A tryptophan on a helix of the target, a DUF3775 domain-containing protein from Alphaproteobacteria, marks the site where a nanobody is modelled to sit. Nearby lie an acidic loop and a helix rich in alanine. Nothing here has been measured: the structures and all effects on binding are a model's predictions.

Target: MIELPFDTAEIQELILRIKSVMAQEEMDIPDPGGNPSDDEVAEMLQETEGDLSRDEIRQEIESMNEEQQDALVALFWLGRGDSDVEGWAASVALAHQNHTGGVTDYLLGEPLVATYLADGIDALEESGALDPD

Starting nanobody: QVQLVESGGGLVQAGGSLRLSCAASGRIDDSYLMAWFRRAPGKEREFVAAISWRDGRTYYTDSVKGRFTISRDHAKNTVSLQMNSLRPEDTAVYYCAAYNGEWHPISHPDSWGQGTRVTVSA

The predicted pose of the binder on its target:
Amino acid sequence: MIELPFDTAEIQELILRIKSVMAQEEMDIPDPGGNPSDDEVAEMLQETEGDLSRDEIRQEIESMNEEQQDALVALFWLGRGDSDVEGWAASVALAHQNHTGGVTDYLLGEPLVATYLADGIDALEESGALDPD
Amino acid sequence: QVQLVESGGGLVQAGGSLRLSCAASGRIDDSYLMAWFRRAPGKEREFVAAISWRDGRTYYTDSVKGRFTISRDHAKNTVSLQMNSLRPEDTAVYYCAAYNGEWHPISHPDSWGQGTRVTVSA
Repeated sequence: MIELPFDTAEIQELILRIKSVMAQEEMDIPDPGGNPSDDEVAEMLQETEGDLSRDEIRQEIESMNEEQQDALVALFWLGRGDSDVEGWAASVALAHQNHTGGVTDYLLGEPLVATYLADGIDALEESGALDPD
Repeated sequence: QVQLVESGGGLVQAGGSLRLSCAASGRIDDSYLMAWFRRAPGKEREFVAAISWRDGRTYYTDSVKGRFTISRDHAKNTVSLQMNSLRPEDTAVYYCAAYNGEWHPISHPDSWGQGTRVTVSA
């Protein structure tokens, strides 16, 4: 039985914003289909636009309290397949221990973070582990 | 990297109690999470309990809440698991694990102990 320290609707909205940011970064990358100078152009474009968008997402995540950030990391691990629902408490404990290591940098370092967060919520909902009260 | 040695396992009747201890050799600092896992015959290792070395916050799997208590002792450099109201289903080899503040999922601790066997007879 799992009680999340946030409303899943709020996290779904964060997921949508992260998806929007990551989709913009992919559209701005010239590499799908090749180009004459991939390393320099792609790297420059990603950092310019991605950093501004990432700063807004970063501030949102950093405004969450520690329990909320720990649960967000646990969702990420669940959705990525590193753990299962029975491992939720351990994942939260591990996220807590790594808190000073920069939750935001860790999560936003994964291009598929929005997909994994969404999959994590789906896994909790499908398992029946979420307590609606 | 720390080395972990468990002790305190044994045979106990259902409803009884045991206290497991995990002695760490090496430096344990505020970045560490200390945990207990167990492996029942024919099953995979599962999480039991964890405690933050820094602030003492504790975490438990649902099946042991209210029966097991994890604690830490900075002076002795140990972590303990008090197991009360034991059931035959708690029969397993119990392992101590240490996590050194890196972003690891639960299956990859920095150190495992050798395990201590707990048998709970009906």

Numbering runs sequentially along each chain, not by an antibody scheme. The binder's CDR3 loop meets that tryptophan, Trp77, while CDR1, CDR2 and part of the framework lie along the target helix from Ala89 to Gln97.

The first candidate carries D55G, in CDR2, where the binder's Asp55 hydrogen-bonds to target His96. Should D55G be adopted, the target is expected to be held about as tightly as before. Glycine makes no lasting contact, and the neighboring Ser52 and Arg54 lose their hydrogen bonds to the target, while binder Ser107 gains one to the backbone of target Asp82. The CDR2 bonds may be worth little, or changes elsewhere may offset them. The starting design stays.

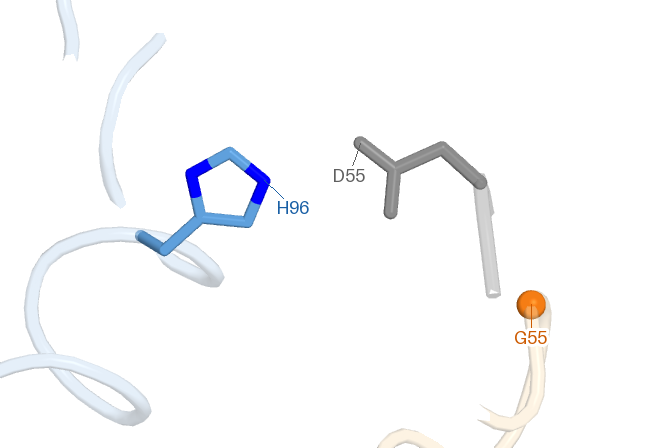
D55G beside target His96, with the old side chain in gray, the new residue in orange and the target in blue. These views use one predicted model apiece and draw its polar contacts as dashes; the text goes by what most predictions agree on, which may be fewer bonds.

S107N alters the binder's Ser107, a CDR3 residue with no stable partner in the starting design. Predicted affinity goes up, and this becomes the best design so far. Asn107 hydrogen-bonds to the backbone of target Asp82, and binder Trp103 adds contact with target Gly101. The longer amide side chain may reach the acidic loop more easily than serine does.

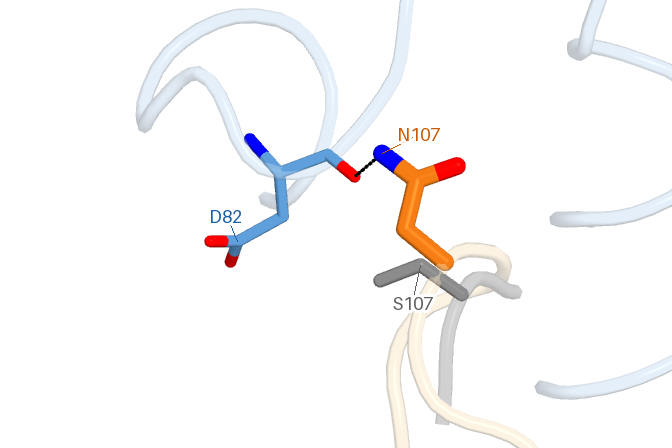
S107N with target Asp82.

L33S replaces a CDR1 leucine that rests against target Ala93, Leu94 and Gln97. According to the prediction, the L33S variant binds far worse than the best design so far, and leucine is kept. The model cannot place this variant reliably, so its contacts are unknown. A small polar serine would plausibly leave a hydrophobic stretch of the helix uncovered.

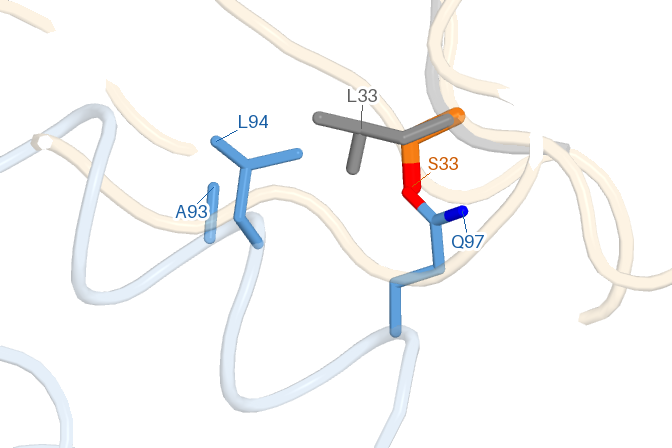
L33S laid onto the earlier design's pose, with target Ala93, Leu94 and Gln97.

N107F exchanges the binder's asparagine, bonded to the backbone of target Asp82, for an aromatic ring. When you put N107F into the binder, computed affinity holds. Phenylalanine finds no steady partner, and binder Trp103 loses touch with target Gly101. Since the hydrogen bond can go at no evident cost, it probably does not explain asparagine's advantage over serine by itself. Asn107 remains.

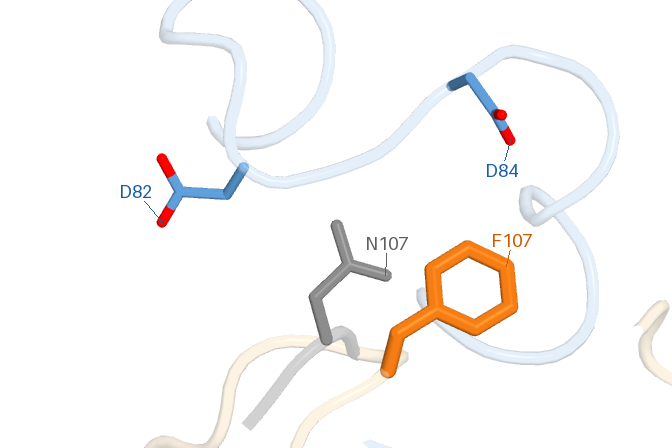
N107F near target Asp82 and Asp84.

N107R puts a long, positive side chain in place of the same asparagine, facing target Asp82. With N107R, binding holds steady, per the model. Arginine keeps the bond to the Asp82 backbone, and binder Arg54 forms a salt bridge with target Glu66. Arg107 itself makes no salt bridge, which may be why its charge earns nothing beside an acidic loop. The mutation is not carried forward.

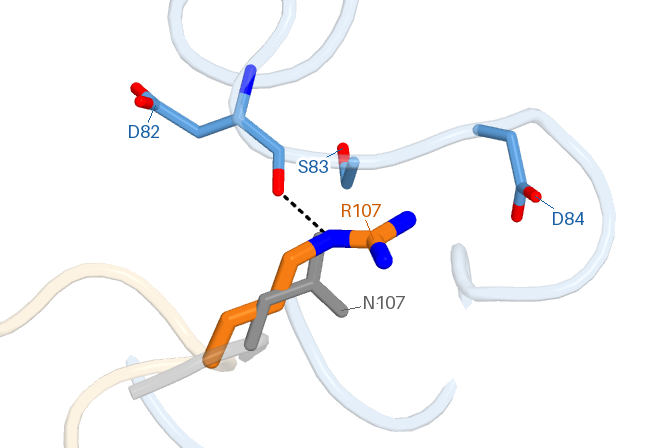
N107R alongside target Asp82, Ser83 and Asp84.

Y59T shrinks a CDR2 tyrosine that now lies against target Ala93. Per the model, Y59T probably does not alter affinity, so the design is unchanged. Threonine touches target Ala89 instead, binder Asn107 and His108 settle against target Asp82, and binder Asp55 loses its bond to target His96. A large ring seems optional over these alanines.

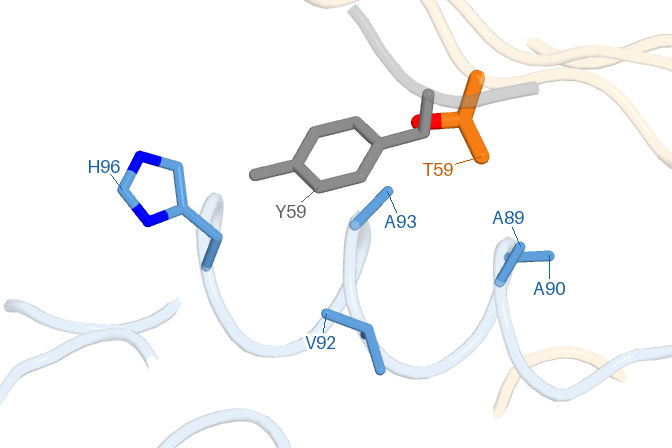
Y59T with target Ala89, Ala90, Val92, Ala93 and His96.

Y59R swaps that tyrosine, over target Ala93, for arginine. Should Y59R be adopted, the target is predicted to be held more weakly, so tyrosine stays. Arginine stretches across target Ala89, Val92 and Ala93. The bond from binder Asp55 disappears again, but threonine loses it harmlessly. A likelier cause is the cost of placing a charge against a nonpolar surface.

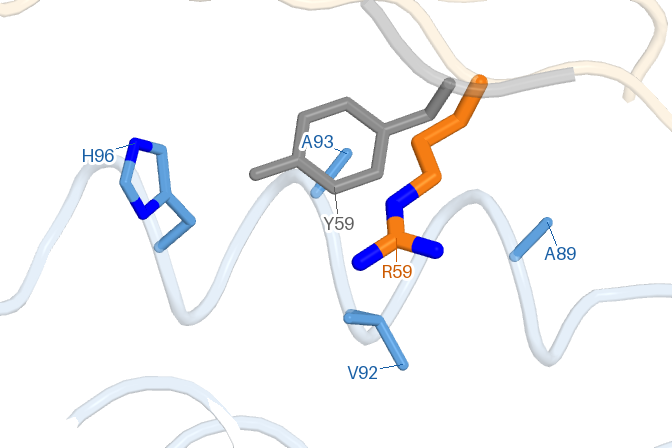
Y59R with target Ala89, Val92, Ala93 and His96.

E102H changes a CDR3 glutamate whose backbone hydrogen-bonds to target Asn98. Modelled affinity goes down, and the candidate is set aside. Histidine makes the same backbone bond and no other contact changes, so the contacts do not explain the loss.

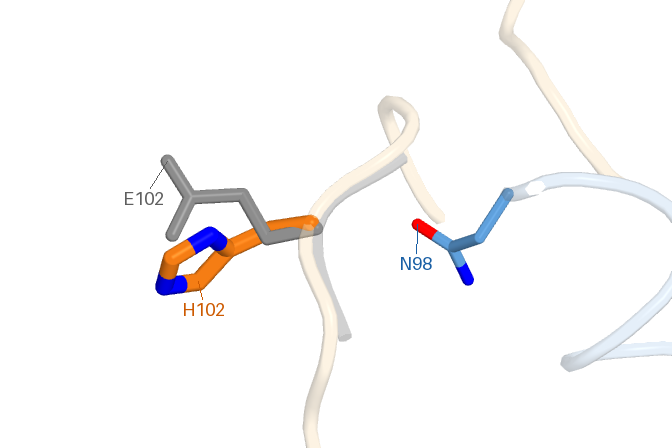
E102H next to target Asn98.

H104T, also in CDR3, replaces a histidine that only grazes target Trp77 and Leu94. According to the prediction, the H104T variant binds better, making S107N+H104T the best design so far. Threonine is just as marginal a contact. Elsewhere, binder Asn107 now nestles against target Asp82 and bonds to it backbone to backbone, while binder Trp103 leaves target Gly101. The benefit may be indirect, with the branched threonine favoring a CDR3 shape that fits the acidic loop.

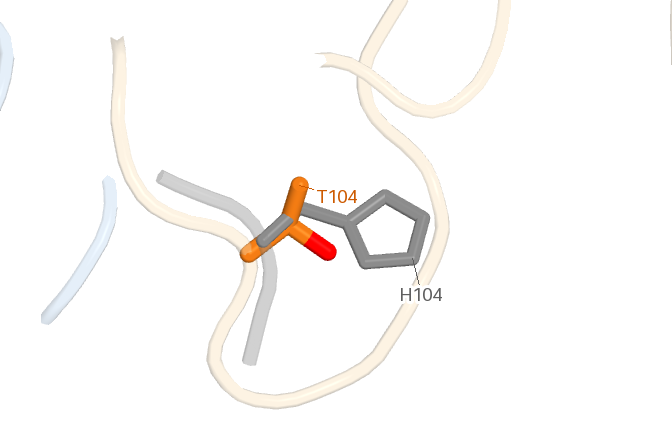
H104T, with no target residue close enough to be drawn.

N107I removes an asparagine that, besides its backbone bond to target Asp82, now presses against Asp82 and Ser83 and hydrogen-bonds to Asp84. When you put N107I into the binder, predicted affinity falls steeply, and asparagine is retained. Isoleucine merely brushes Asp82. Phenylalanine, also nonpolar, is tolerated before H104T, so the position may matter more once this polar network forms, or isoleucine's branching near the backbone may distort the loop.

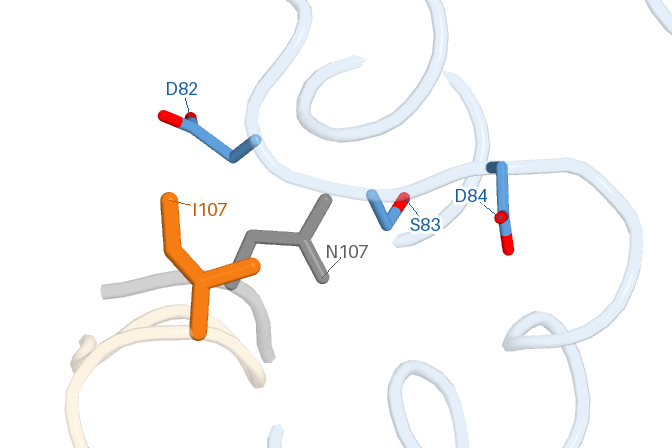
N107I with target Asp82, Ser83 and Asp84.

Y99F takes the hydroxyl off a CDR3 tyrosine that leans on target Leu94. With Y99F, binding drops, per the model, and the mutation is discarded. The ring still meets Leu94, but binder Asn107 loses its backbone-to-backbone bond with target Asp82. The hydroxyl has no evident target partner, so it may help hold CDR3 in shape.

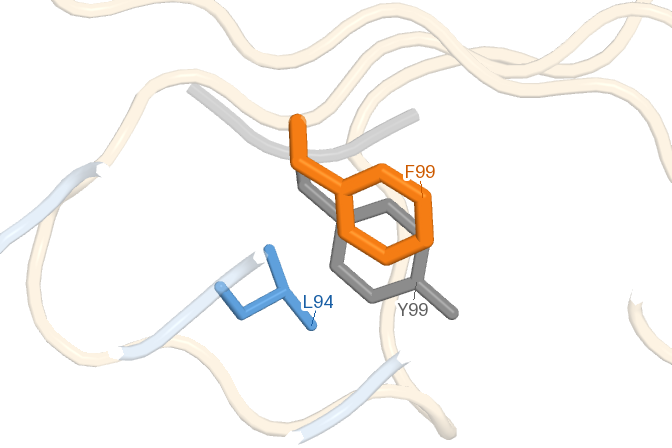
Y99F beside target Leu94.

Y99P replaces the same tyrosine on target Leu94 with proline. Per the model, Y99P probably lowers affinity by a large margin, so it too is dropped. Proline still touches Leu94 and its backbone bonds to target Gln97, but binder Tyr32 loses its own backbone bond to that glutamine. A small, rigid residue likely fills the space poorly and constrains the base of the loop.

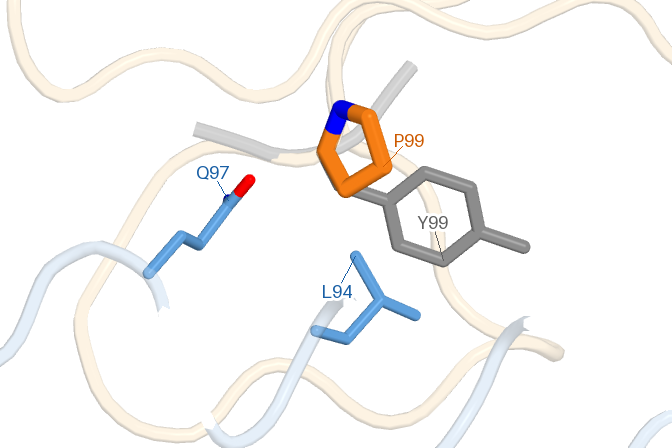
Y99P with target Leu94 and Gln97.

W103I alters the CDR3 tryptophan lodged among target Val73, Trp77, His99, Val103 and Tyr106. Should W103I be adopted, the target is expected to be held far more weakly. Isoleucine reaches only target Asn98 and Tyr106, and binder Asn107 loses its close fit to target Asp82. New polar contacts from binder Arg54 to target Glu66 and His96 do not make up the difference. This pocket appears to need the breadth of an indole ring as well as hydrophobicity, and tryptophan stays.

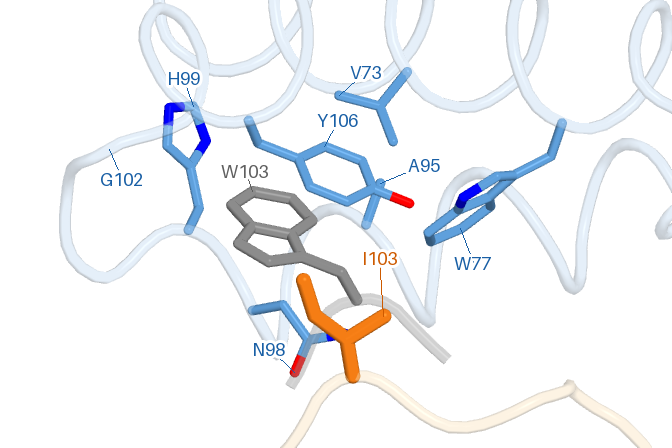
W103I among target residues including Val73, Trp77, Asn98, His99 and Tyr106.

Y99D brings an acid to the spot where binder Tyr99 covers target Leu94. Computed affinity goes sharply down, and tyrosine is kept. Aspartate abandons Leu94 and hydrogen-bonds to target Gln97, which loses its bonds to the backbones of binder Ser31 and Tyr32. It seems to uncover a hydrophobic side chain while competing with CDR1. Of the replacements tried here, the aromatic one costs least.

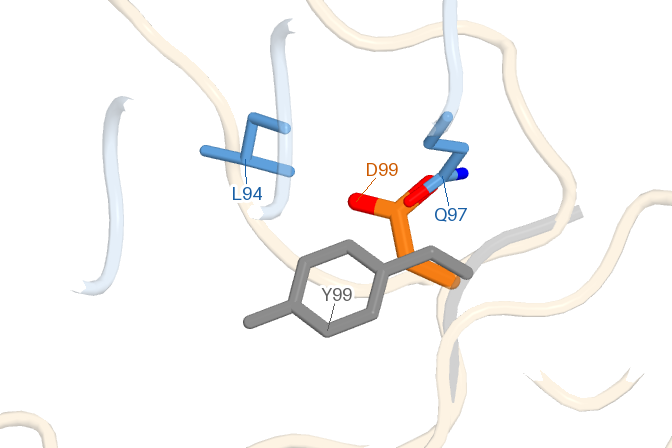
Y99D with target Leu94 and Gln97, the old binder laid onto the new pose.

Y32H changes a CDR1 tyrosine that bonds to target Gln97 through its backbone. According to the prediction, the Y32H variant binds far worse than the best design so far, which stands. The backbone bond survives, yet binder Pro105 parts from target Trp77, and binder Asn107 loses its packing and backbone bond with target Asp82. Those losses fall in CDR3, suggesting that the tyrosine supports that loop from within the binder.

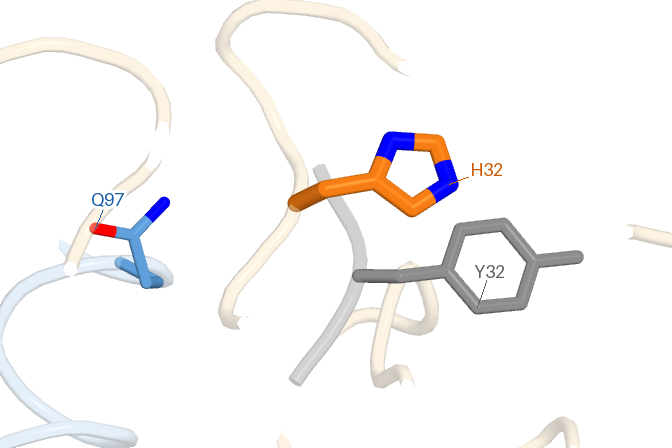
Y32H next to target Gln97.

I106L moves a methyl branch on a CDR3 residue that sits against target Ser83, Ala90 and Leu94. When you put I106L into the binder, predicted affinity rises greatly, and the mutation is kept. Leucine retains Ala90 and Leu94 and trades Ser83 for target Gly87. Binder Thr61 gains a hydrogen bond to target Glu86, and binder Trp103 meets target Gly102. Leucine's shape probably seats the binder better on the helix, enough to outweigh the loss of binder Tyr32's backbone bond and the approach of binder Asp62 to the like-charged Glu86.

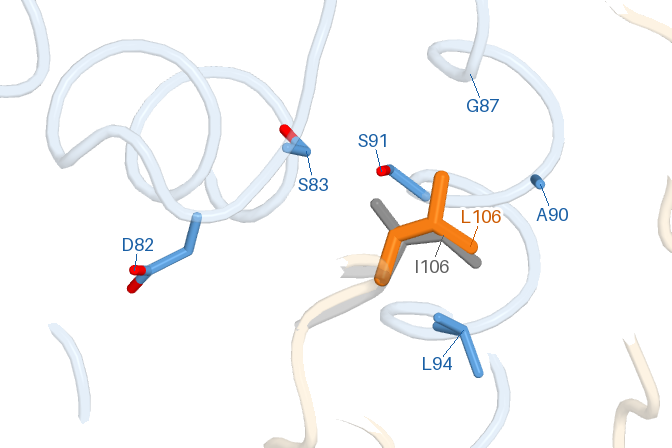
I106L with target Asp82, Ser83, Gly87, Ala90, Ser91 and Leu94.

The best design overall is S107N+H104T+I106L. It is predicted to bind far better than the start, and its interface is modelled with confidence.

Final nanobody: QVQLVESGGGLVQAGGSLRLSCAASGRIDDSYLMAWFRRAPGKEREFVAAISWRDGRTYYTDSVKGRFTISRDHAKNTVSLQMNSLRPEDTAVYYCAAYNGEWTPLNHPDSWGQGTRVTVSA

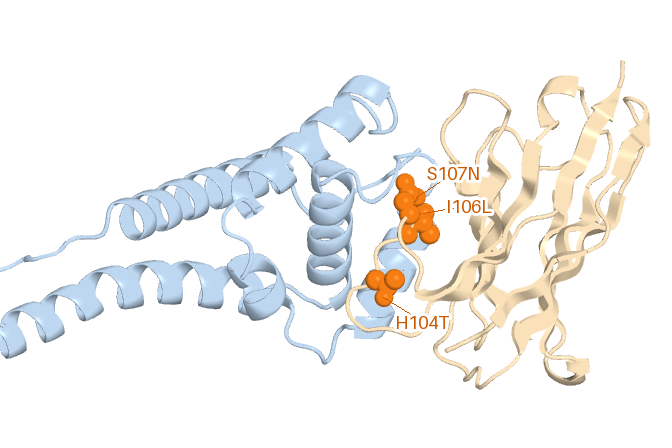
The whole final complex, with the target in pale blue, the binder in pale orange and the side chains that differ from the start as orange spheres.

Against this target, the predictions favor an interface carried mainly by CDR3. They call for tryptophan at binder position 103, in the pocket lined by target Val73, Trp77, Val103 and Tyr106. Around target Leu94 they favor a hydrophobic cover from binder Leu33, Tyr99 and Leu106, with leucine much preferred to isoleucine at 106. Binder Asn107 suits the acidic loop, particularly alongside Thr104, and Tyr32 and Glu102 are worth keeping even though their side chains show no direct grip on the target.

The predictions are more forgiving in CDR2, where binder position 55 accepts glycine and position 59 accepts threonine. They disfavor arginine at 59, isoleucine at 107, smaller side chains at 33 or 103, and phenylalanine, proline or aspartate at 99. What they favor overall is close, uncharged packing on the target's helices and a neutral hydrogen-bonding side chain at its acidic loop.